Reading substitutions in a nanobody against an ArnR1-like protein

How does a binder cover leucines and aromatic rings while accommodating the charged groups beside them? That is the problem posed by this largely helical site on an ArnR1-like winged helix-turn-helix domain-containing protein from Aeropyrum. All structures and binding outcomes here are computed, not measured.

Target sequence: MARPVEAVKRLLERWLEGRRRGYVLTLVALRRLEERGEEATVERVREEGLRILERTEGRIDWGVTRDEYTVNMVSSVLRELAESGLVEMVDGGRSIVRYRIARDAEEEFLSSFGHLLQLVRMPK

Starting nanobody: QVQLQESGGGLVQAGGSLRLSCAASGNIFSLYLMGWYRQAPGKEREFVAAILSNGITVYADSVKGRFTISRDNAKNTVYLQMNSLKPEDTAVYYCASFDGQYWGQGTQVTVSS

Predicted complex (target, then binder):
Amino acid sequence: MARPVEAVKRLLERWLEGRRRGYVLTLVALRRLEERGEEATVERVREEGLRILERTEGRIDWGVTRDEYTVNMVSSVLRELAESGLVEMVDGGRSIVRYRIARDAEEEFLSSFGHLLQLVRMPK
Amino acid sequence: QVQLQESGGGLVQAGGSLRLSCAASGNIFSLYLMGWYRQAPGKEREFVAAILSNGITVYADSVKGRFTISRDNAKNTVYLQMNSLKPEDTAVYYCASFDGQYWGQGTQVTVSS
């Protein structure tokens, strides 16, 4: 099934056609939390995304400003990404929803966005 | 800084073909996603096609099946092969980096009926 590739294509189409809501930034932030073994609540993902914006200032335009990257936007973006199949909502009996890169999308995510993960790691 | 330079535009009859090139120089970190936009007189700039460094391509519906984007990473160059051209494709075509931060100066494509 080619759902991850199609999900990436649709995401890029929206991003490039001017519907820039921080989708790629949010995916990268989520992966960074996973790499550190941290729980990915909406608040934690937003905090990581804001840190990435600051670190990559002048090097990467993620299509969203700090003022635009609100809790409400991040929550909405994460739900859209989950509907697309790139992200999964995780509820292990906890009251607060967590997110992760979908297991069946991980290979395509790394293939499509692995370069960005490297750029984010580079010092400012 | 990245600098982008388009070439390959011109005048062509409807049904014909053109190949645009976009050569990039400078700091290449922003080159992982490159694309083409176009702007016709009196209209807003619109997305045409884009390509990731891993080879994934995306196209606007208006050009699917007629245009093909490709890249040569060794030359830091992106190409747009435009086939079955229509008068509606007449525009200035711009090469752009993934975030829209770097733009070329544009190359004119004119398709006569």

Numbering runs sequentially along each chain, not by an antibody scheme. Each candidate is made from, and compared with, the best design so far, initially the starting nanobody. Substitutions are always in the binder, whose three binding loops are CDR1, CDR2 and CDR3.

Does the candidate with L33W, L52N and F98Y gain or lose affinity?

Prediction: It loses affinity. Beforehand, L33 in CDR1 rests on target W15 and L16, L52 in CDR2 on target L12 and S112, and F98 in CDR3 on target W15 and I60. The candidate has no reliable pose, so its contacts are unknown. Added bulk or polarity may disturb these largely nonpolar contacts.

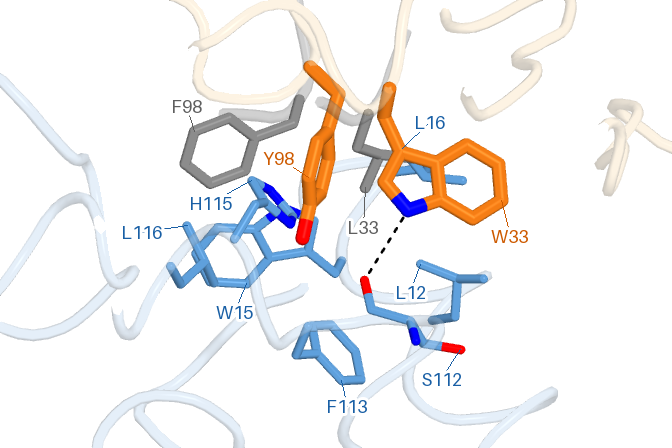
F98Y and L33W near target W15 and L16, with old side chains gray, new ones orange and target residues blue. In every panel, a dashed line is a polar contact in that particular model; the text goes by what most predictions agree on, which may be fewer bonds.

Is the pairing of A50W and F98W beneficial, detrimental or neutral?

Prediction: Strongly detrimental. A50 in CDR2 only grazes target L16, while F98 already lies against target W15 and I60. No dependable pose emerges, perhaps because there is too little room for two tryptophans.

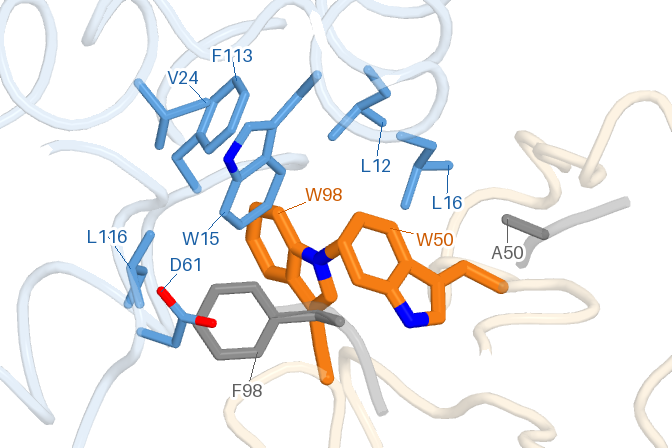
F98W and A50W near target W15, L16 and F113.

Are Y32N and Q101D a good or a bad idea for binding?

Prediction: A bad idea; binding drops. Y32 in CDR1 covers target H115 and L116, and Q101 in CDR3 brushes target G58 and R59. The new pose is uncertain. Asparagine offers less surface than the ring, and aspartate adds a charge; either could be costly.

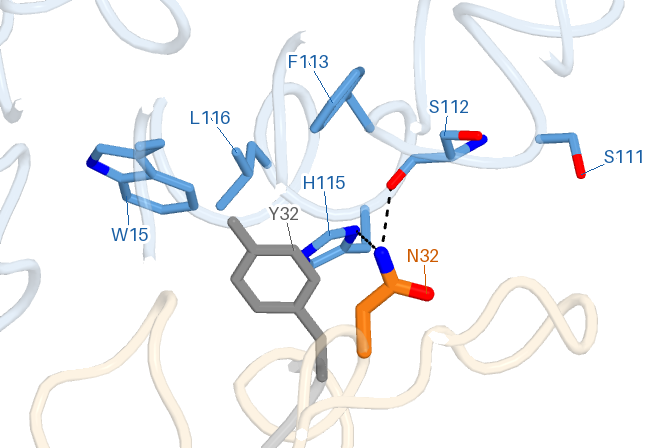
Y32N near target H115 and L116.

What happens to affinity with T57S and G100R?

Prediction: Neither gain nor loss, so neither substitution is kept. Position 57 in CDR2 skims target K9 before and after. In CDR3, arginine forms a salt bridge with target D61 where glycine has no steady contact. Binder F29 and I56 add packing, but N54 loses a hydrogen bond to the target S111 backbone, so the changes may cancel.

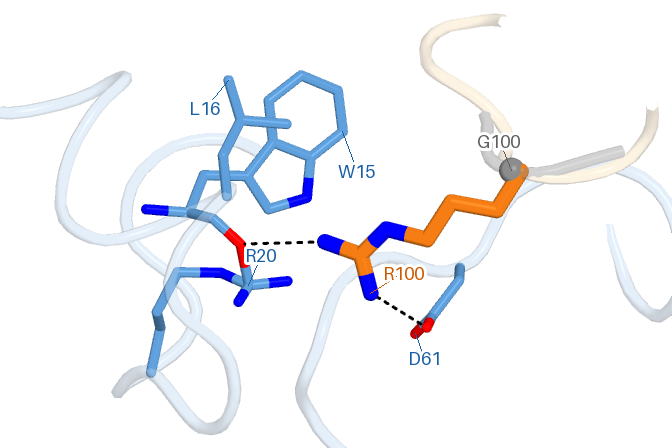
G100R near target D61, with the old binder laid onto the new pose.

Which label fits Y32L, N54G and D99N: beneficial, detrimental or neutral?

Prediction: Detrimental. The candidate gives up the ring on target H115 and L116, and also the CDR2 asparagine that hydrogen-bonds to target S111. D99 in CDR3 starts out only just reaching target I60 and D61. With no trustworthy pose, the lost ring and hydrogen bonds are only suspects.

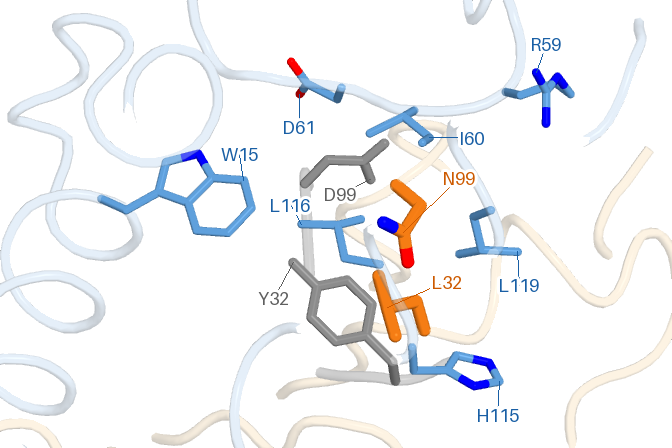
Y32L and D99N near target I60, D61, H115 and L116.

Would N54T, I56Y and V58D help or hurt binding?

Prediction: They hurt it badly. In CDR2, N54 bonds to target S111, I56 leans on target K9, and V58 meets target K9, L12 and E13. The model cannot place the candidate confidently. An aspartate beside a leucine and a glutamate plausibly suffers both poor hydration and repulsion.

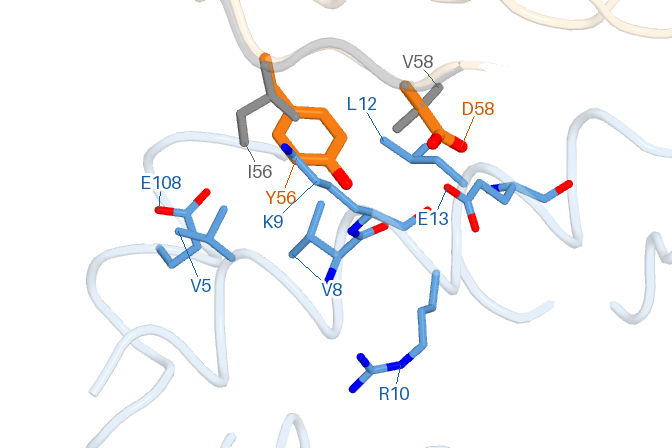
I56Y and V58D near target K9, L12 and E13, laid onto the earlier pose.

Does affinity rise or fall with Y32K, S53Q and T57N?

Prediction: It rises, and this becomes the best design so far. K32 keeps the contact with target H115 but not L116. In CDR2, position 53 still has no steady partner and 57 still skims target K9. Elsewhere, binder F29, L33 and I56 gain target Q118, L12 and V5 respectively, while F98 leaves target W15 and I60 and N54 loses a backbone hydrogen bond. The substituted residues' own contacts do not explain the gain.

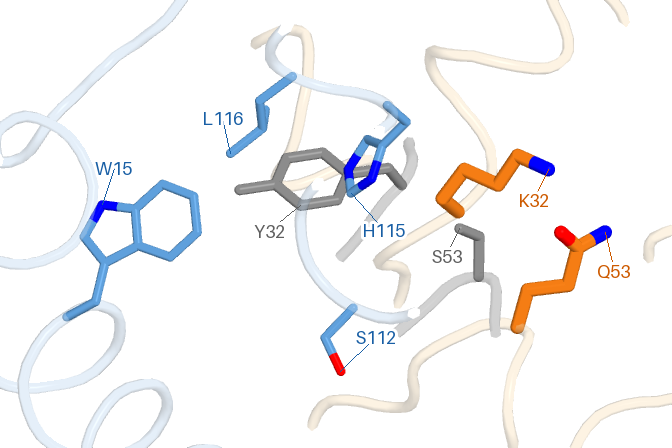
Y32K and S53Q near target H115 and L116.

Are L33D, D99H and G100P beneficial, detrimental or neutral?

Prediction: Strongly detrimental. L33 now sits on target L12 and W15, D99 hydrogen-bonds to target H115, and G100 grazes target R59. No reliable pose results. Charge on a nonpolar patch is a likely problem, and proline may also constrain CDR3.

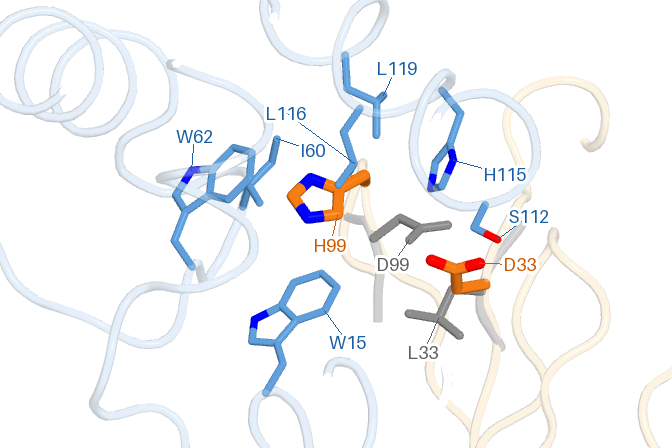
D99H and L33D near target W15 and H115, laid onto the earlier pose.

Is it a good or a bad idea to make N54L and V58H?

Prediction: A very bad idea; binding drops sharply. N54 hydrogen-bonds to target E108, S111 and S112, which a leucine side chain cannot do. Histidine may also be too bulky for valine's place against target K9, L12 and E13. The new pose is too uncertain to check either explanation.

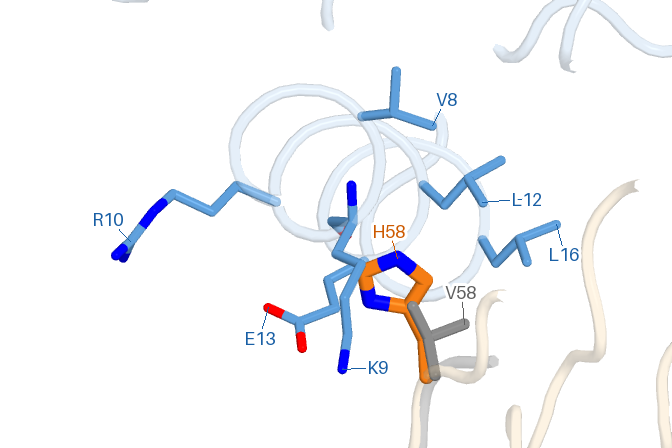
V58H near target K9, L12 and E13, laid onto the earlier pose.

Is affinity gained or lost with N27V, K32S and L52R?

Prediction: Much of it is lost. N27 in CDR1 is only marginally in touch with target L119 and M122, whereas K32 lies on target H115 and L52 on target L12 and S112. No convincing pose is found. Serine may be too short, and arginine too large and charged for leucine's place.

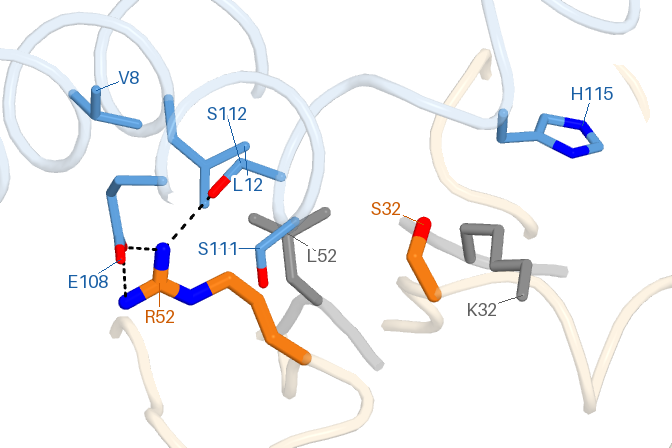
L52R and K32S near target L12, S112 and H115.

How would you label I56R with Q101D: beneficial, detrimental or neutral?

Prediction: Strongly detrimental. I56 nestles against target V5, V8 and K9, and Q101 now lies along target R59, I60 and D61. The candidate's pose is unresolved, but each substitution could put like charges together: arginine near target K9, aspartate near target D61.

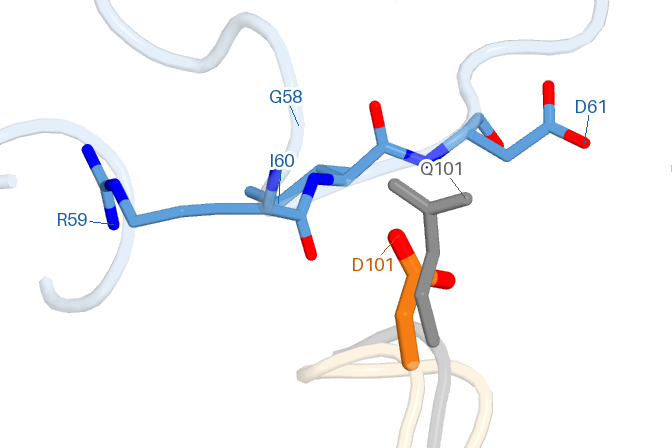
Q101D near target R59, I60 and D61, laid onto the earlier pose.

Do F29W, L52M and D99N help or hurt binding?

Prediction: They hurt it. W29 in CDR1 keeps phenylalanine's partners, target H115, Q118 and L119, and M52 keeps target L12 and S112. N99 trades the hydrogen bond to target H115 for one to the target D61 backbone, and touches target W15 and L16. Binder L33 loses target L12 and Q101 loses target D61, so the rearrangement may cost more than it returns.

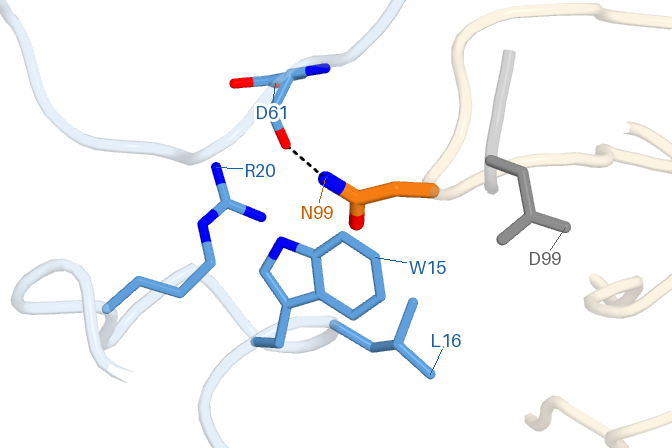
D99N near target W15, L16 and D61, with the old binder laid onto the new pose.

Does the candidate with S30Y and K32F lose or gain affinity?

Prediction: It gains affinity and becomes the best design so far. In CDR1, S30 hardly reaches target L119, but Y30 packs against it and hydrogen-bonds to the target R59 backbone. F32 extends lysine's contact with target H115 to F113 and L116. Binder F98 returns to target W15 and I60, and I56 reaches target E108. The added aromatic packing seems to outweigh the losses, which include binder K64's salt bridge with target E13 and D99's bond to target H115.

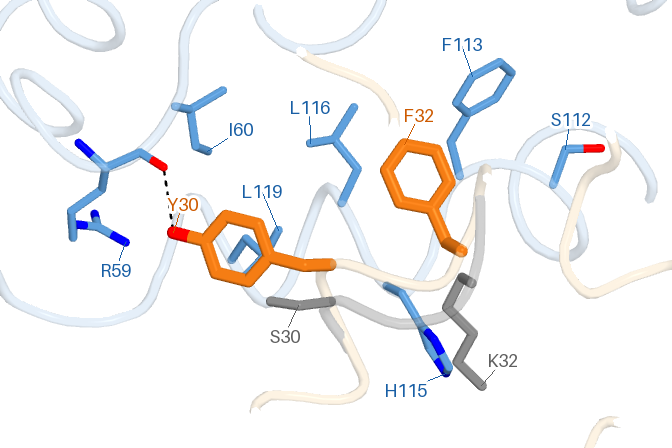
K32F and S30Y near target R59, F113, H115, L116 and L119.

Are Y30S and Q101R beneficial, detrimental or neutral?

Prediction: Detrimental. Serine gives up the bond to the target R59 backbone and most contact with target L119. R101 shifts glutamine's backbone hydrogen bond from target R59 to G58 and lies against both, while binder D99 lets go of target D61. This fits a useful role for Y30, though the arginine may share the blame.

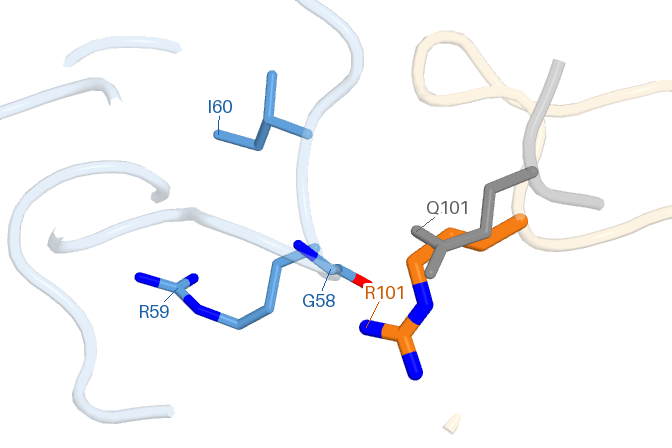
Q101R near target G58 and R59.

Are F32S and V58L a good or a bad idea for binding?

Prediction: A very bad idea; binding falls steeply. S32 hydrogen-bonds to target H115 but no longer reaches F113 or L116. L58 keeps valine's partners, target K9, L12 and E13. Binder Y30 also loses its backbone bond, and F98 leaves target W15. The missing ring is the likelier cause, although it is not tested alone.

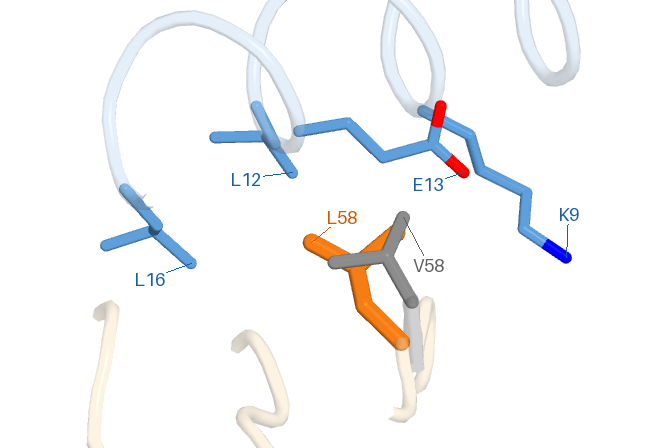
V58L near target K9, L12 and E13.

Does affinity go up or down with A50T and L52N?

Prediction: Far down. Threonine enlarges a residue that just grazes target L16, and asparagine puts a polar amide where leucine covers target L12 and S112. No reliable pose emerges. Both candidates containing L52N fare worse, suggesting a need for nonpolar contact here.

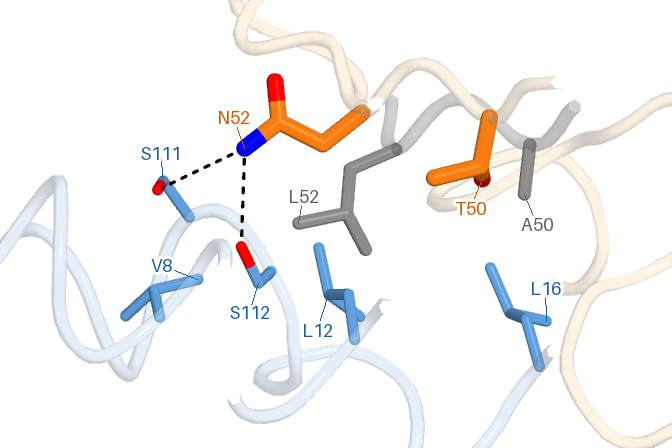
L52N and A50T near target L12, L16 and S112.

Which label suits L52I, V58Y and D99W: beneficial, detrimental or neutral?

Prediction: Strongly detrimental. W99 exchanges the bond to the target D61 backbone for packing on target L12, W15, V24, F113 and L116, but the pose shifts. I52 loses target L12 and scarcely meets S112, while Y58 retains only target L12. Binder F32 and L33 lose nonpolar partners too. The tryptophan's new contacts apparently cannot repay the disruption.

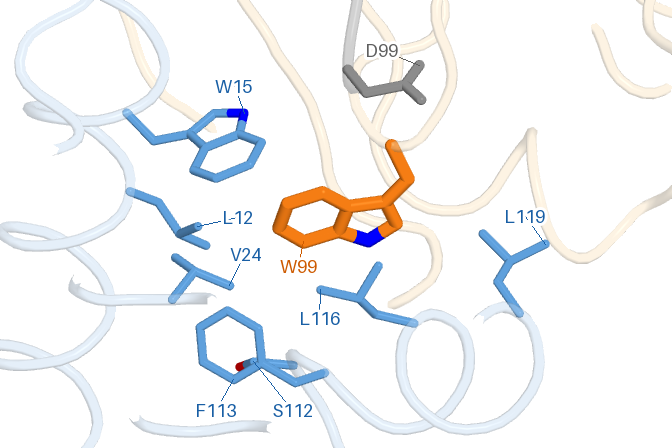
D99W near target W15, F113 and L116, with the old binder laid onto the new pose.

Would Q53S and N57T help or hurt binding?

Prediction: They hurt it. These substitutions restore two starting residues. Before and after, position 53 only brushes target H115 and position 57 target K9. Yet binder Y30 loses its backbone bond, F32 loses target F113, and L33 loses target L12. The Q53 and N57 pair may support the interface indirectly, by a route the contacts do not reveal.

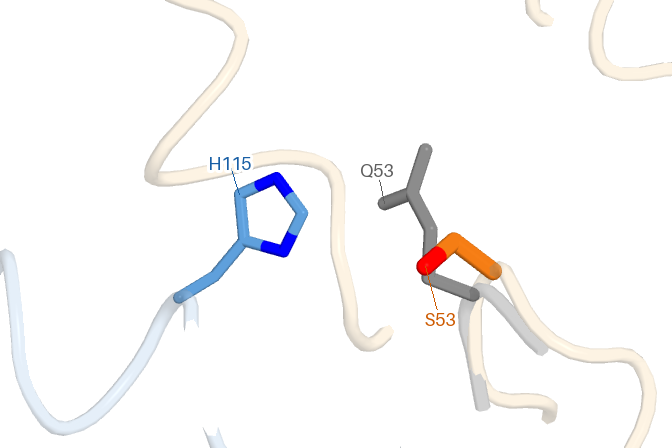
Q53S near target H115.

The best design overall carries S30Y, Y32F, S53Q and T57N. It is predicted to bind far better than the starting nanobody, and its modelled interface is moderately confident.

Final nanobody: QVQLQESGGGLVQAGGSLRLSCAASGNIFYLFLMGWYRQAPGKEREFVAAILQNGINVYADSVKGRFTISRDNAKNTVYLQMNSLKPEDTAVYYCASFDGQYWGQGTQVTVSS

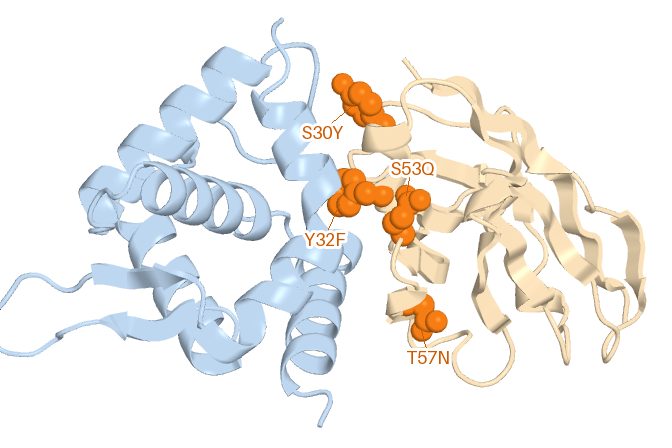
The final complex, with the target pale blue, the binder pale orange and side chains that differ from the start as orange spheres.

What does this target want from a binder? The predictions favor aromatic residues in CDR1: F29 along target H115, Q118, L119 and M122, Y30 reaching target L119 and the R59 backbone, and F32 on target F113, H115 and L116. They favor keeping aliphatic L33, L52, I56 and V58 against the target helix running through V5 to L16, alongside framework F47, with F98 on target W15, I60, L116 and L119. Polar residues serve where they have partners: N54 with target E108, S111 and S112, and D99 and Q101 with the backbone of target D61 and R59. Q53 and N57 are favored as a pair despite little direct contact.

The predictions disfavor candidates that put charge at 33, 52, 56 or 58, shrink 32 to serine, enlarge 50 or 98, or replace N54. Because the substitutions come in groups, these are patterns across candidates, and no single substitution's effect is established.